# Side-chain changes in a minibinder against a bacterial Rieske protein

A histidine, set in a loop just after a proline and a tryptophan, was the most distinctive residue of the site studied here. The target was a bacterial Rieske domain-containing protein, and the binder was a helical minibinder of 63 residues. All structures and outcomes were predicted by computer, and none was measured.

Target sequence: MGARCSAAAVRWDAGASADVPERGRLVVDAGETSVGIFRIDGALHAYENRCAHAGGPICQGLMVPRVVELLDERRAIIGSAFDETDLNIACPWHGAEYSIRTGRHAGKPAIALRRIPVEEVGGRIYVIA

Starting binder sequence: GLHYPRIRYQQVKYLIKHRIGEDNKEARRLLERIREALKKGDAEEALRRADDFWRYFYENYLQ

Structure prediction before any mutation:
């Protein structure tokens, strides 16, 4: 079988822009795909609500500040701090932690949540899934 | 490496301070177990102990 027409992604109305306030979230169903939508610094980020660790509901997790390790000039760890401007999301099942801005796992950047395209048009939010 | 286990340790400290309360003796005990594994350089054990904390946290604070 040669190239086939790919299943087309569908544009789903996910709700009003006001349903996702700054540092807030909304979880919706886009057909068979559960999607979490977050607003950080005015921008929307959307991911499949499926943790890469064990499939848990990552988008219903806890927003926590990103941990930053502090280094001396020899790259030795001398402490830790929290970056309150850079939020991560922690899966409620086991605490696996991902960047909300990028979807990447905090410890293993090759592991990532499935990013879902999101649009904001005319005061409405749409996801493409 | 110990990078991610140290992140998990800090995550647990944050949750104790902001979601549980620093007077919770069981939560503090679970945190200390993570620290002990980190001091030994045992990344796998540190992560298992972080998972123990999360089971406690889930059962008592997230259900």
């Amino acid at each position: 079988m040669g190239a086939r027409c790919s299943a087309a992604a569908v544009r789903w109305d996910a709700g009003a822009s006001a349903d996702v306030p700054e540092r807030g979230r909304l979880v919706v169903d886009a057909g068979e795909t559960s999607v979490g939508i977050f607003r950080i610094d005015g921008a929307l980020h959307a991911y499949e609500n499926r943790c890469a660790h064990a499939g848990g509901p990552i988008c219903q997790g806890l927003m926590v500040p990103r941990v930053v390790e502090l280094l001396d000039e020899r790259r030795a760890i001398i402490g830790s701090a929290f970056d309150e401007t850079d939020l991560n999301i922690a899966c409620p099942w086991h605490g696996a932690e991902y960047s909300i801005r990028t979807g990447r796992h905090a410890g293993k950047p090759a592991i990532a949540l499935r990013r879902i395209p999101v649009e904001e048009v005319g005061g409405r939010i749409y996801v493409i899934a | 490496g110990l990078h991610y286990p140290r992140i998990r340790y800090q995550q647990v400290k944050y949750l104790i301070k902001h979601r549980i309360g620093e007077d919770n003796k069981e939560a503090r005990r679970l945190l200390e177990r993570i620290r002990e594994a980190l001091k030994k350089g045992d990344a796998e054990e540190a992560l298992r102990r972080a998972d123990d904390f999360w089971r406690y946290f889930y059962e008592n604070y997230l259900q």

Initially, the binder's first helix lay across target strand residues including Val64, Val67, Glu69, Phe82 and Glu97, while its third helix met the target's Leu62 and the loop carrying Pro92 and His94. Each trial altered the best design so far, called the incumbent, and was judged against it.

## Trial 1. Binder positions 14 and 19

Next to the incumbent, the variant with phenylalanine in place of Tyr14 and lysine in place of Arg19 was predicted to bind worse. Phe14 retained the tyrosine's packing against the target's Val64, Pro65 and Phe82. Arg19 had only grazed target Leu62, and lysine made no stable contact. These small differences did not reveal which change was responsible, and neither was kept.

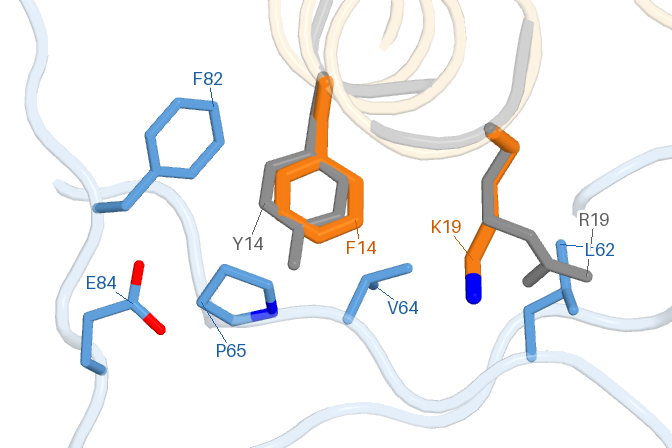
Phenylalanine in place of Tyr14 and lysine in place of Arg19, with old side chains gray, new ones orange, and target residues including Leu62, Val64, Pro65 and Phe82 blue. Dashes in these pictures mark polar contacts in a single prediction; a bond that most other predictions lack is treated as absent in the text.

## Trial 2. Binder position 3

Given tyrosine in place of His3, predicted binding rose. The tyrosine gave up the histidine's hydrogen bond to target Glu69 but still packed against it. Elsewhere, binder Tyr4 gained a hydrogen bond to the backbone of target Glu97, and binder Arg8 settled against target Gly95, suggesting that the larger ring helped seat the helix. This variant became the incumbent.

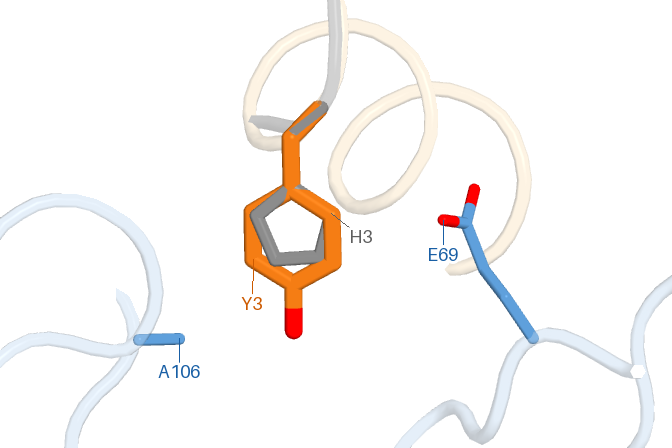
Tyrosine in place of His3, with target Glu69 and Ala106.

## Trial 3. Binder position 7

When glycine was put in place of Ile7, modelled binding weakened sharply. Isoleucine had rested on target Val67, whereas the variant could not be placed on the target with confidence. Glycine removes that hydrophobic contact and tends to destabilize helices, and either effect may have contributed. Ile7 stayed.

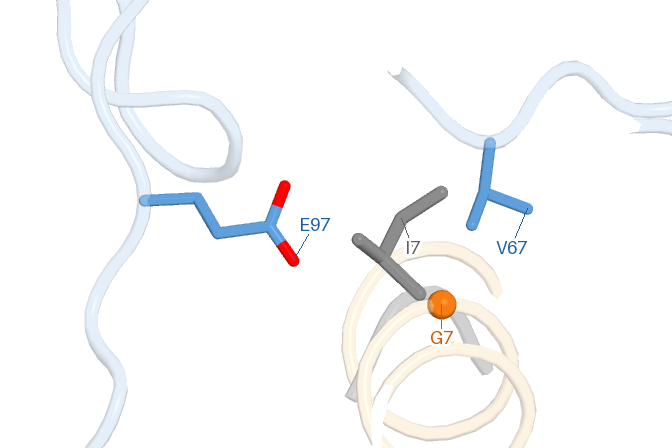
Glycine in place of Ile7, with target Val67 and Glu97.

## Trial 4. Binder position 19

With leucine in place of Arg19, predicted binding was weaker than for the incumbent. In the incumbent, arginine packed against target Leu62, which the shorter leucine scarcely reached. Binder Tyr4 also lost its bond to the target's Glu97 backbone. Reach may have mattered more than hydrophobicity here, and the arginine was retained.

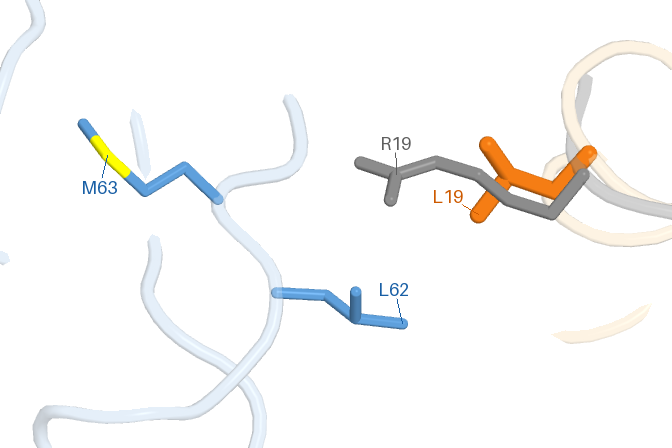
Leucine in place of Arg19, with target Leu62 and Met63.

## Trial 5. Binder position 10

Glutamate in place of Gln10 appeared highly detrimental to predicted binding. Glutamine had fitted against the target's Val67, Ser80 and Phe82, but glutamate lost Phe82. Binder Ile7 also left target Val67, and binder Tyr4 lost target Ala106 and its bond to the Glu97 backbone. This largely nonpolar patch probably suited a neutral amide better than a charge, and the change was discarded.

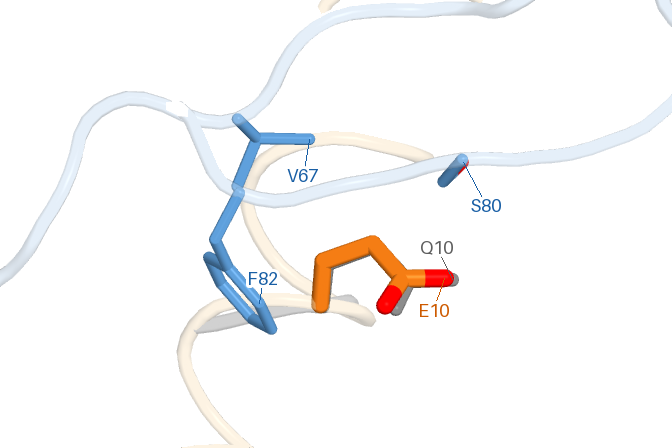
Glutamate in place of Gln10, with target Val67, Ser80 and Phe82.

## Trial 6. Binder position 7

The variant with histidine in place of Ile7 was computed to bind worse than the incumbent. Histidine kept target Val67 and added Glu97 and Ala106, while binder Trp54 gained a hydrogen bond to the target's Pro92 backbone. However, binder Tyr4 lost its Glu97 bond and Ala106 contact, and binder Arg8 left target Gly95. The polar ring may have displaced its neighbours despite touching more of the target, so isoleucine remained.

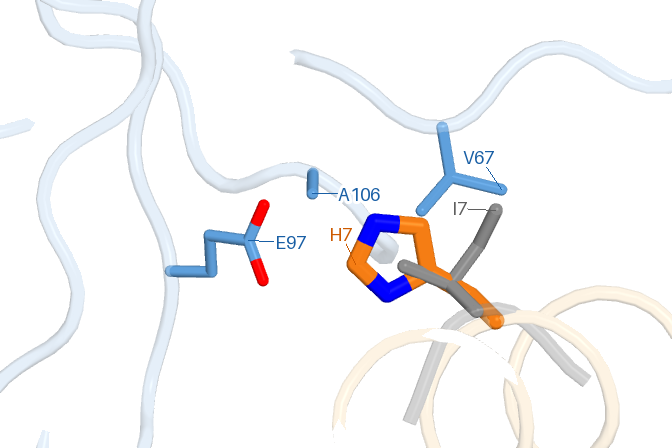
Histidine in place of Ile7, with target Val67, Glu97 and Ala106.

## Trial 7. Binder position 6

With lysine substituted in place of Arg6, predicted binding dropped. Arginine had formed a salt bridge with target Glu69 and lain against Ile77, whereas lysine held neither. Positive charge alone was apparently insufficient without the longer reach and flat guanidinium group of arginine, which was kept.

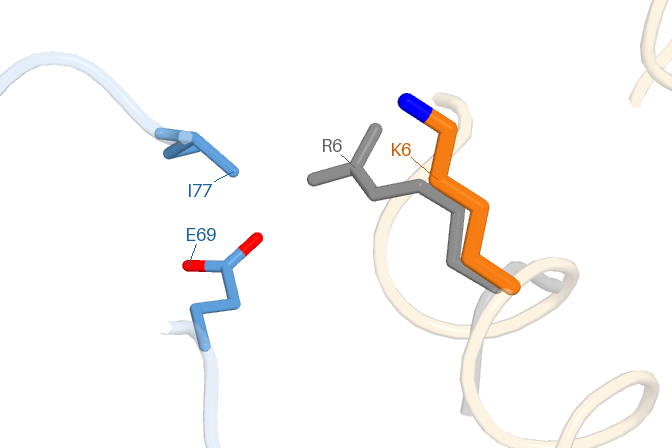
Lysine in place of Arg6, with target Glu69 and Ile77.

## Trial 8. Binder positions 15 and 19

When proline in place of Leu15 was combined with glutamine in place of Arg19, expected binding weakened greatly. Leu15 had brushed the target's Leu62 and Val64, and Arg19 had packed on that same leucine. The variant yielded no reliable binding arrangement and was dropped. Proline plausibly disrupted the first helix, although its effect was not isolated.

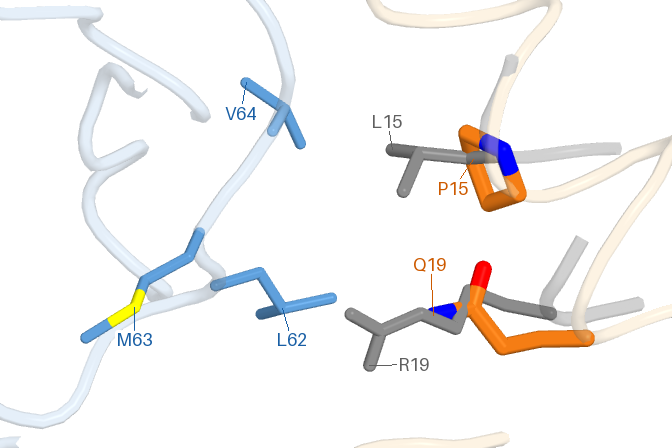
Proline in place of Leu15 and glutamine in place of Arg19, overlaid on the earlier design's pose, with target Leu62, Met63 and Val64.

## Trial 9. Binder position 8

With alanine in place of Arg8, modelled binding was far weaker than for the incumbent. Arginine had hydrogen-bonded to the backbone of target His94 and packed on Gly95. Alanine could offer neither the length nor a side-chain donor, and the variant's position on the target was uncertain. Arg8, which seemed to anchor the helix to this loop, was retained.

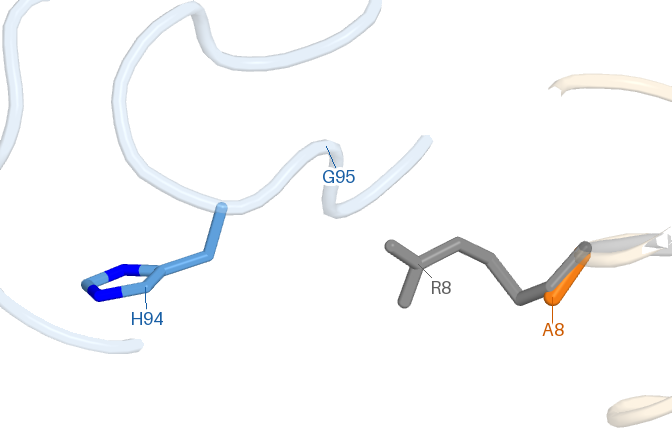
Alanine in place of Arg8, overlaid on the earlier design's pose, with target His94 and Gly95.

## Trial 10. Binder position 4

Glutamate in place of Tyr4 appeared strongly unfavorable for predicted binding. Tyrosine had covered the target's His105, Ala106 and Gly107 and hydrogen-bonded to His105 and the Glu97 backbone. Glutamate lost both bonds and Ala106. Its new salt bridge with target Lys108, and a new contact between binder Tyr3 and target Gly107, evidently did not compensate, and the change was rejected.

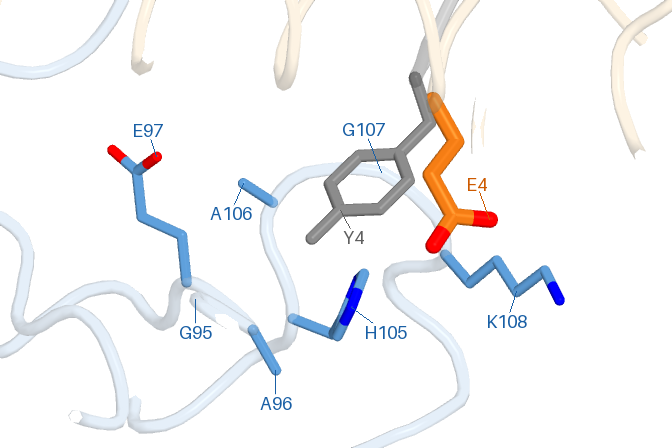
Glutamate in place of Tyr4, with target residues including Glu97, His105, Ala106, Gly107 and Lys108.

## Trial 11. Binder position 10

Compared with the incumbent, the variant with leucine in place of Gln10 was predicted to bind far worse. Like glutamate, leucine kept the target's Val67 and Ser80 but lost Phe82. Binder Gln11 gained packing on target Glu97, while the Tyr4 bond to Glu97 and the Arg8 contact with Gly95 disappeared. Neutrality was therefore not enough, and the shape and amide of glutamine probably both mattered. Gln10 stayed.

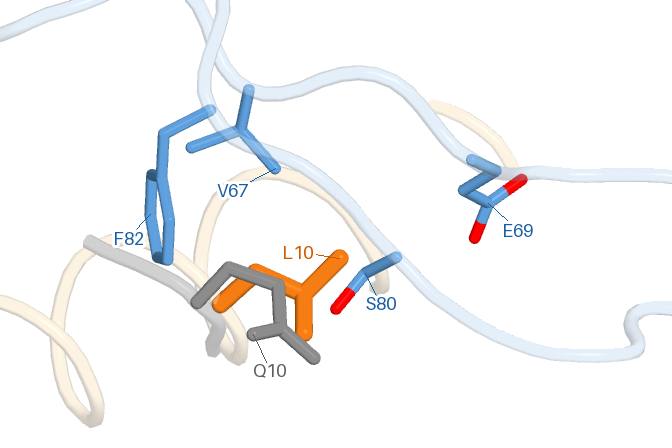
Leucine in place of Gln10, with target Val67, Glu69, Ser80 and Phe82.

## Trial 12. Binder position 3

Given isoleucine in place of Tyr3, computed binding fell. Isoleucine hardly met target Glu69, against which tyrosine had packed, and binder Tyr4 lost its bond to the target's Glu97 backbone. Taken with the original histidine, this suggested a preference for a large aromatic ring, and tyrosine was kept.

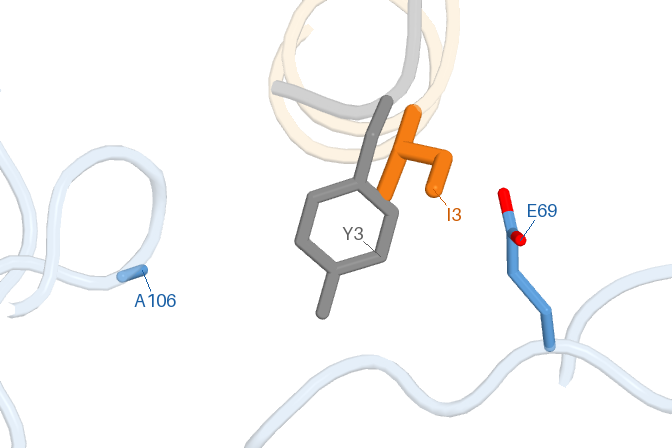
Isoleucine in place of Tyr3, with target Glu69 and Ala106.

## Trial 13. Binder positions 11 and 14

When arginine in place of Gln11 and tryptophan in place of Tyr14 were applied together, predicted binding strengthened. Glutamine had hydrogen-bonded to target Glu97 and the Gly95 backbone. Arginine instead formed a salt bridge with Glu97, bonded to the Pro65 backbone and packed on Val64 and Glu97. Trp14 presented a larger ring to the same target residues as before: Val64, Pro65 and Phe82.

The gain came although binder Tyr4 lost its Glu97 bond, Arg8 left target Gly95, and Arg19 left target Leu62. Neither change could be credited alone, and both passed into the new incumbent.

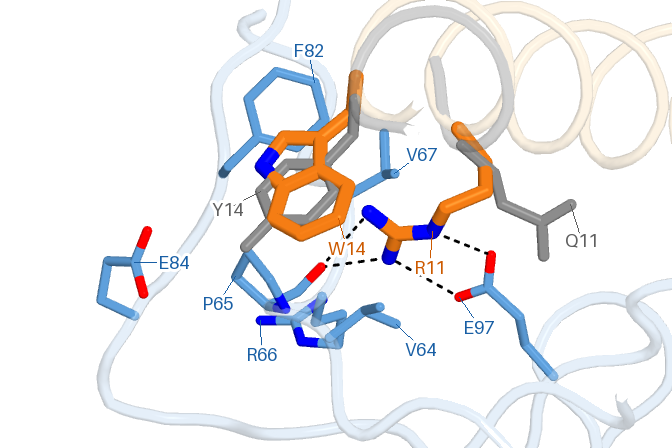
Arginine in place of Gln11 and tryptophan in place of Tyr14, with target residues including Val64, Pro65, Phe82 and Glu97.

## Trial 14. Binder position 4

With phenylalanine in place of Tyr4, expected binding was weaker than for the incumbent. The ring kept the target's His105 and Gly107 but exchanged Ala106 for Lys108, as glutamate had. Tyrosine's hydroxyl may have helped position the ring, although no hydrogen bond from it was evident in this incumbent. Tyr4 was retained.

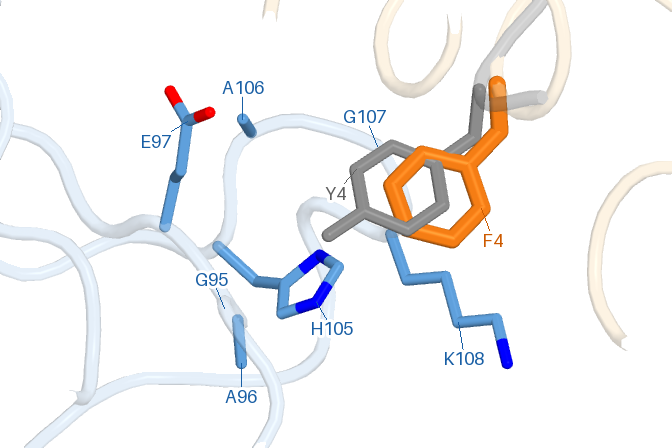
Phenylalanine in place of Tyr4, with target residues including His105, Ala106, Gly107 and Lys108.

## Trial 15. Binder positions 15 and 58

Tryptophan in place of Leu15, together with glycine in place of Tyr58, appeared very damaging to predicted binding. Trp15 packed on target Leu62, which leucine had only skimmed, and binder Trp14 and Arg19 also reached it. Gly58, however, lost the tyrosine's packing on the target's Pro92 and Trp93, while binder Trp54 left Pro92 and binder Phe57 left target Leu62. A loosened third helix was a plausible cause, but the changes were not separated, and both were discarded.

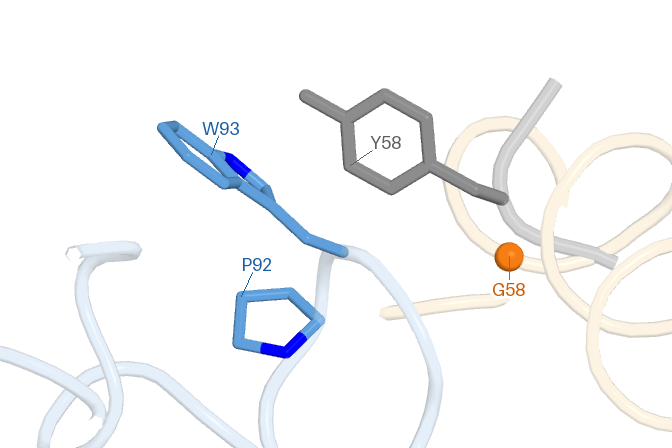
Glycine in place of Tyr58, with target Pro92 and Trp93.

## Trial 16. Binder positions 8 and 11

Next to the incumbent, the variant with tyrosine in place of Arg8 and glutamate in place of Arg11 was modelled to bind much worse. The arginines had bonded to the target's His94 and Pro65 backbones, respectively, and Arg11 had paired with Glu97. No trustworthy complex emerged for the variant. Loss of the His94 bond and repulsion from Glu97 could each have contributed, and both arginines stayed.

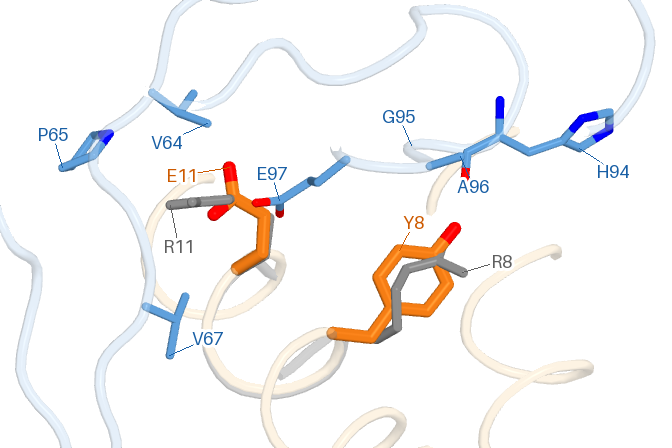
Tyrosine in place of Arg8 and glutamate in place of Arg11, overlaid on the earlier design's pose, with target residues including Pro65, His94 and Glu97.

## Trial 17. Binder position 51

Given isoleucine in place of Asp51, predicted binding rose. Aspartate had made only glancing contact with target His94, whereas isoleucine packed against it, probably because a nonpolar side chain suited the ring better. Binder Tyr3 gained target Gly107, Tyr4 regained its Glu97 backbone bond, and Arg8 returned to Gly95, although the binder's own Leu62 left target Pro92. The variant became the incumbent.

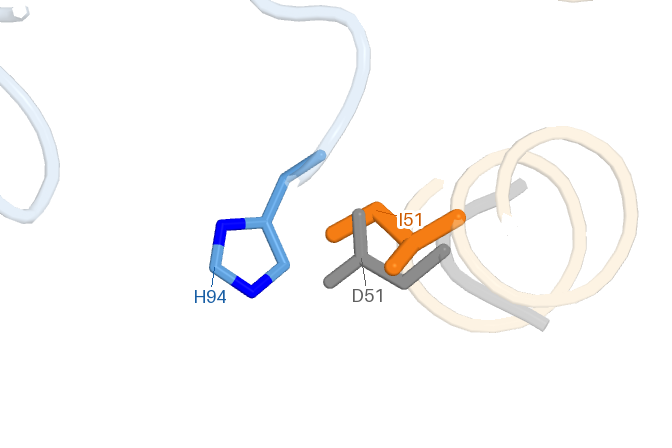
Isoleucine in place of Asp51, with target His94.

## Trial 18. Binder position 54

When methionine was put in place of Trp54, computed binding weakened. Tryptophan had spanned the target's Leu62, Ala90, Pro92, His94 and Gly95 and hydrogen-bonded to the backbone at Cys91 and Pro92. Methionine kept only His94 and Gly95, presumably because it lacked the indole's breadth and NH donor. Trp54 was kept.

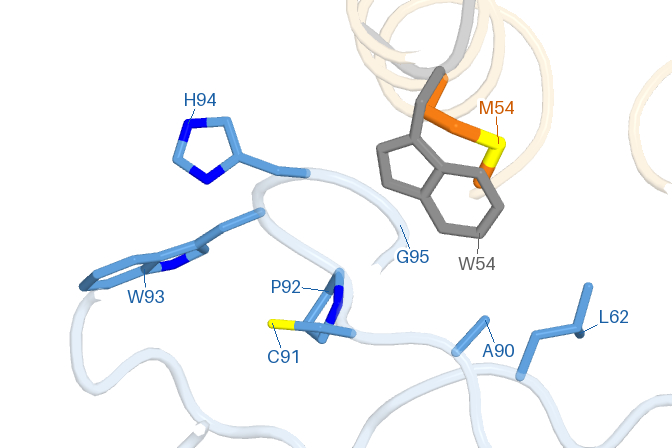
Methionine in place of Trp54, with target residues including Leu62, Ala90, Cys91, Pro92, His94 and Gly95.

## Trial 19. Binder position 11

With leucine in place of Arg11, predicted binding was weaker than for the incumbent. Leucine preserved packing on the target's Val64 and Glu97 but could form neither the salt bridge nor the Pro65 backbone bond, and binder Trp14 lost Val64. This implied that arginine's charged tip contributed beyond packing alone, and the change was not adopted.

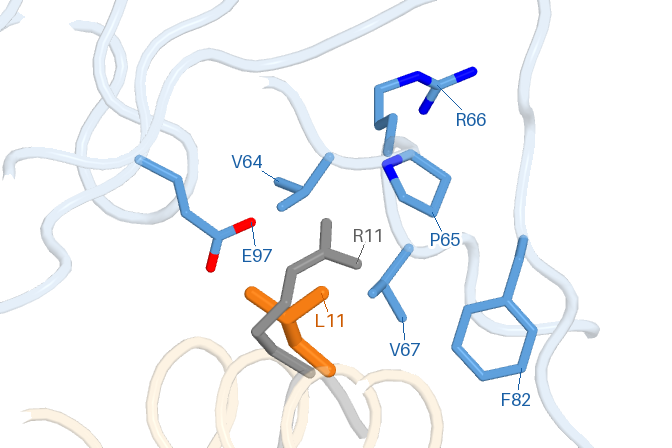
Leucine in place of Arg11, with target residues including Val64, Pro65 and Glu97.

## The final design and the target's preferences

The best design was that of trial 17, carrying Tyr3, Arg11, Trp14 and Ile51. It was predicted to bind far better than the starting design, with a confidently modelled interface.

Final binder sequence: GLYYPRIRYQRVKWLIKHRIGEDNKEARRLLERIREALKKGDAEEALRRAIDFWRYFYENYLQ

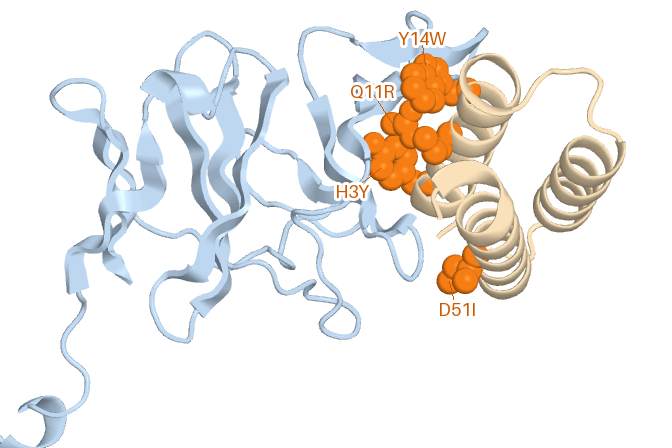
The final complex, with the target pale blue, the binder pale orange, and side chains that differ from the start as orange spheres.

Along the binder's first helix, the predictions favored tyrosine at position 3 against target Glu69 and at position 4 over His105 to Gly107. They favored arginine at positions 6, 8 and 11, reaching the target's Glu69, His94 backbone and Glu97, respectively. Isoleucine at position 7 suited target Val67, and glutamine at position 10 fitted Val67, Ser80 and Phe82, finally hydrogen-bonding to Ser80. Tryptophan at position 14 covered the target's Val64, Pro65 and Phe82, though it was introduced only alongside Arg11.

On the third helix, the predictions favored nonpolar bulk around the target's histidine loop, with binder Ile51 on His94, Trp54 across the loop and, less certainly, Tyr58 on Pro92. They disfavored shortening the interface arginines, glutamate at positions 4 or 10, leucine in place of polar side chains at 10 or 11, and variants bearing glycine or proline at helical contact positions.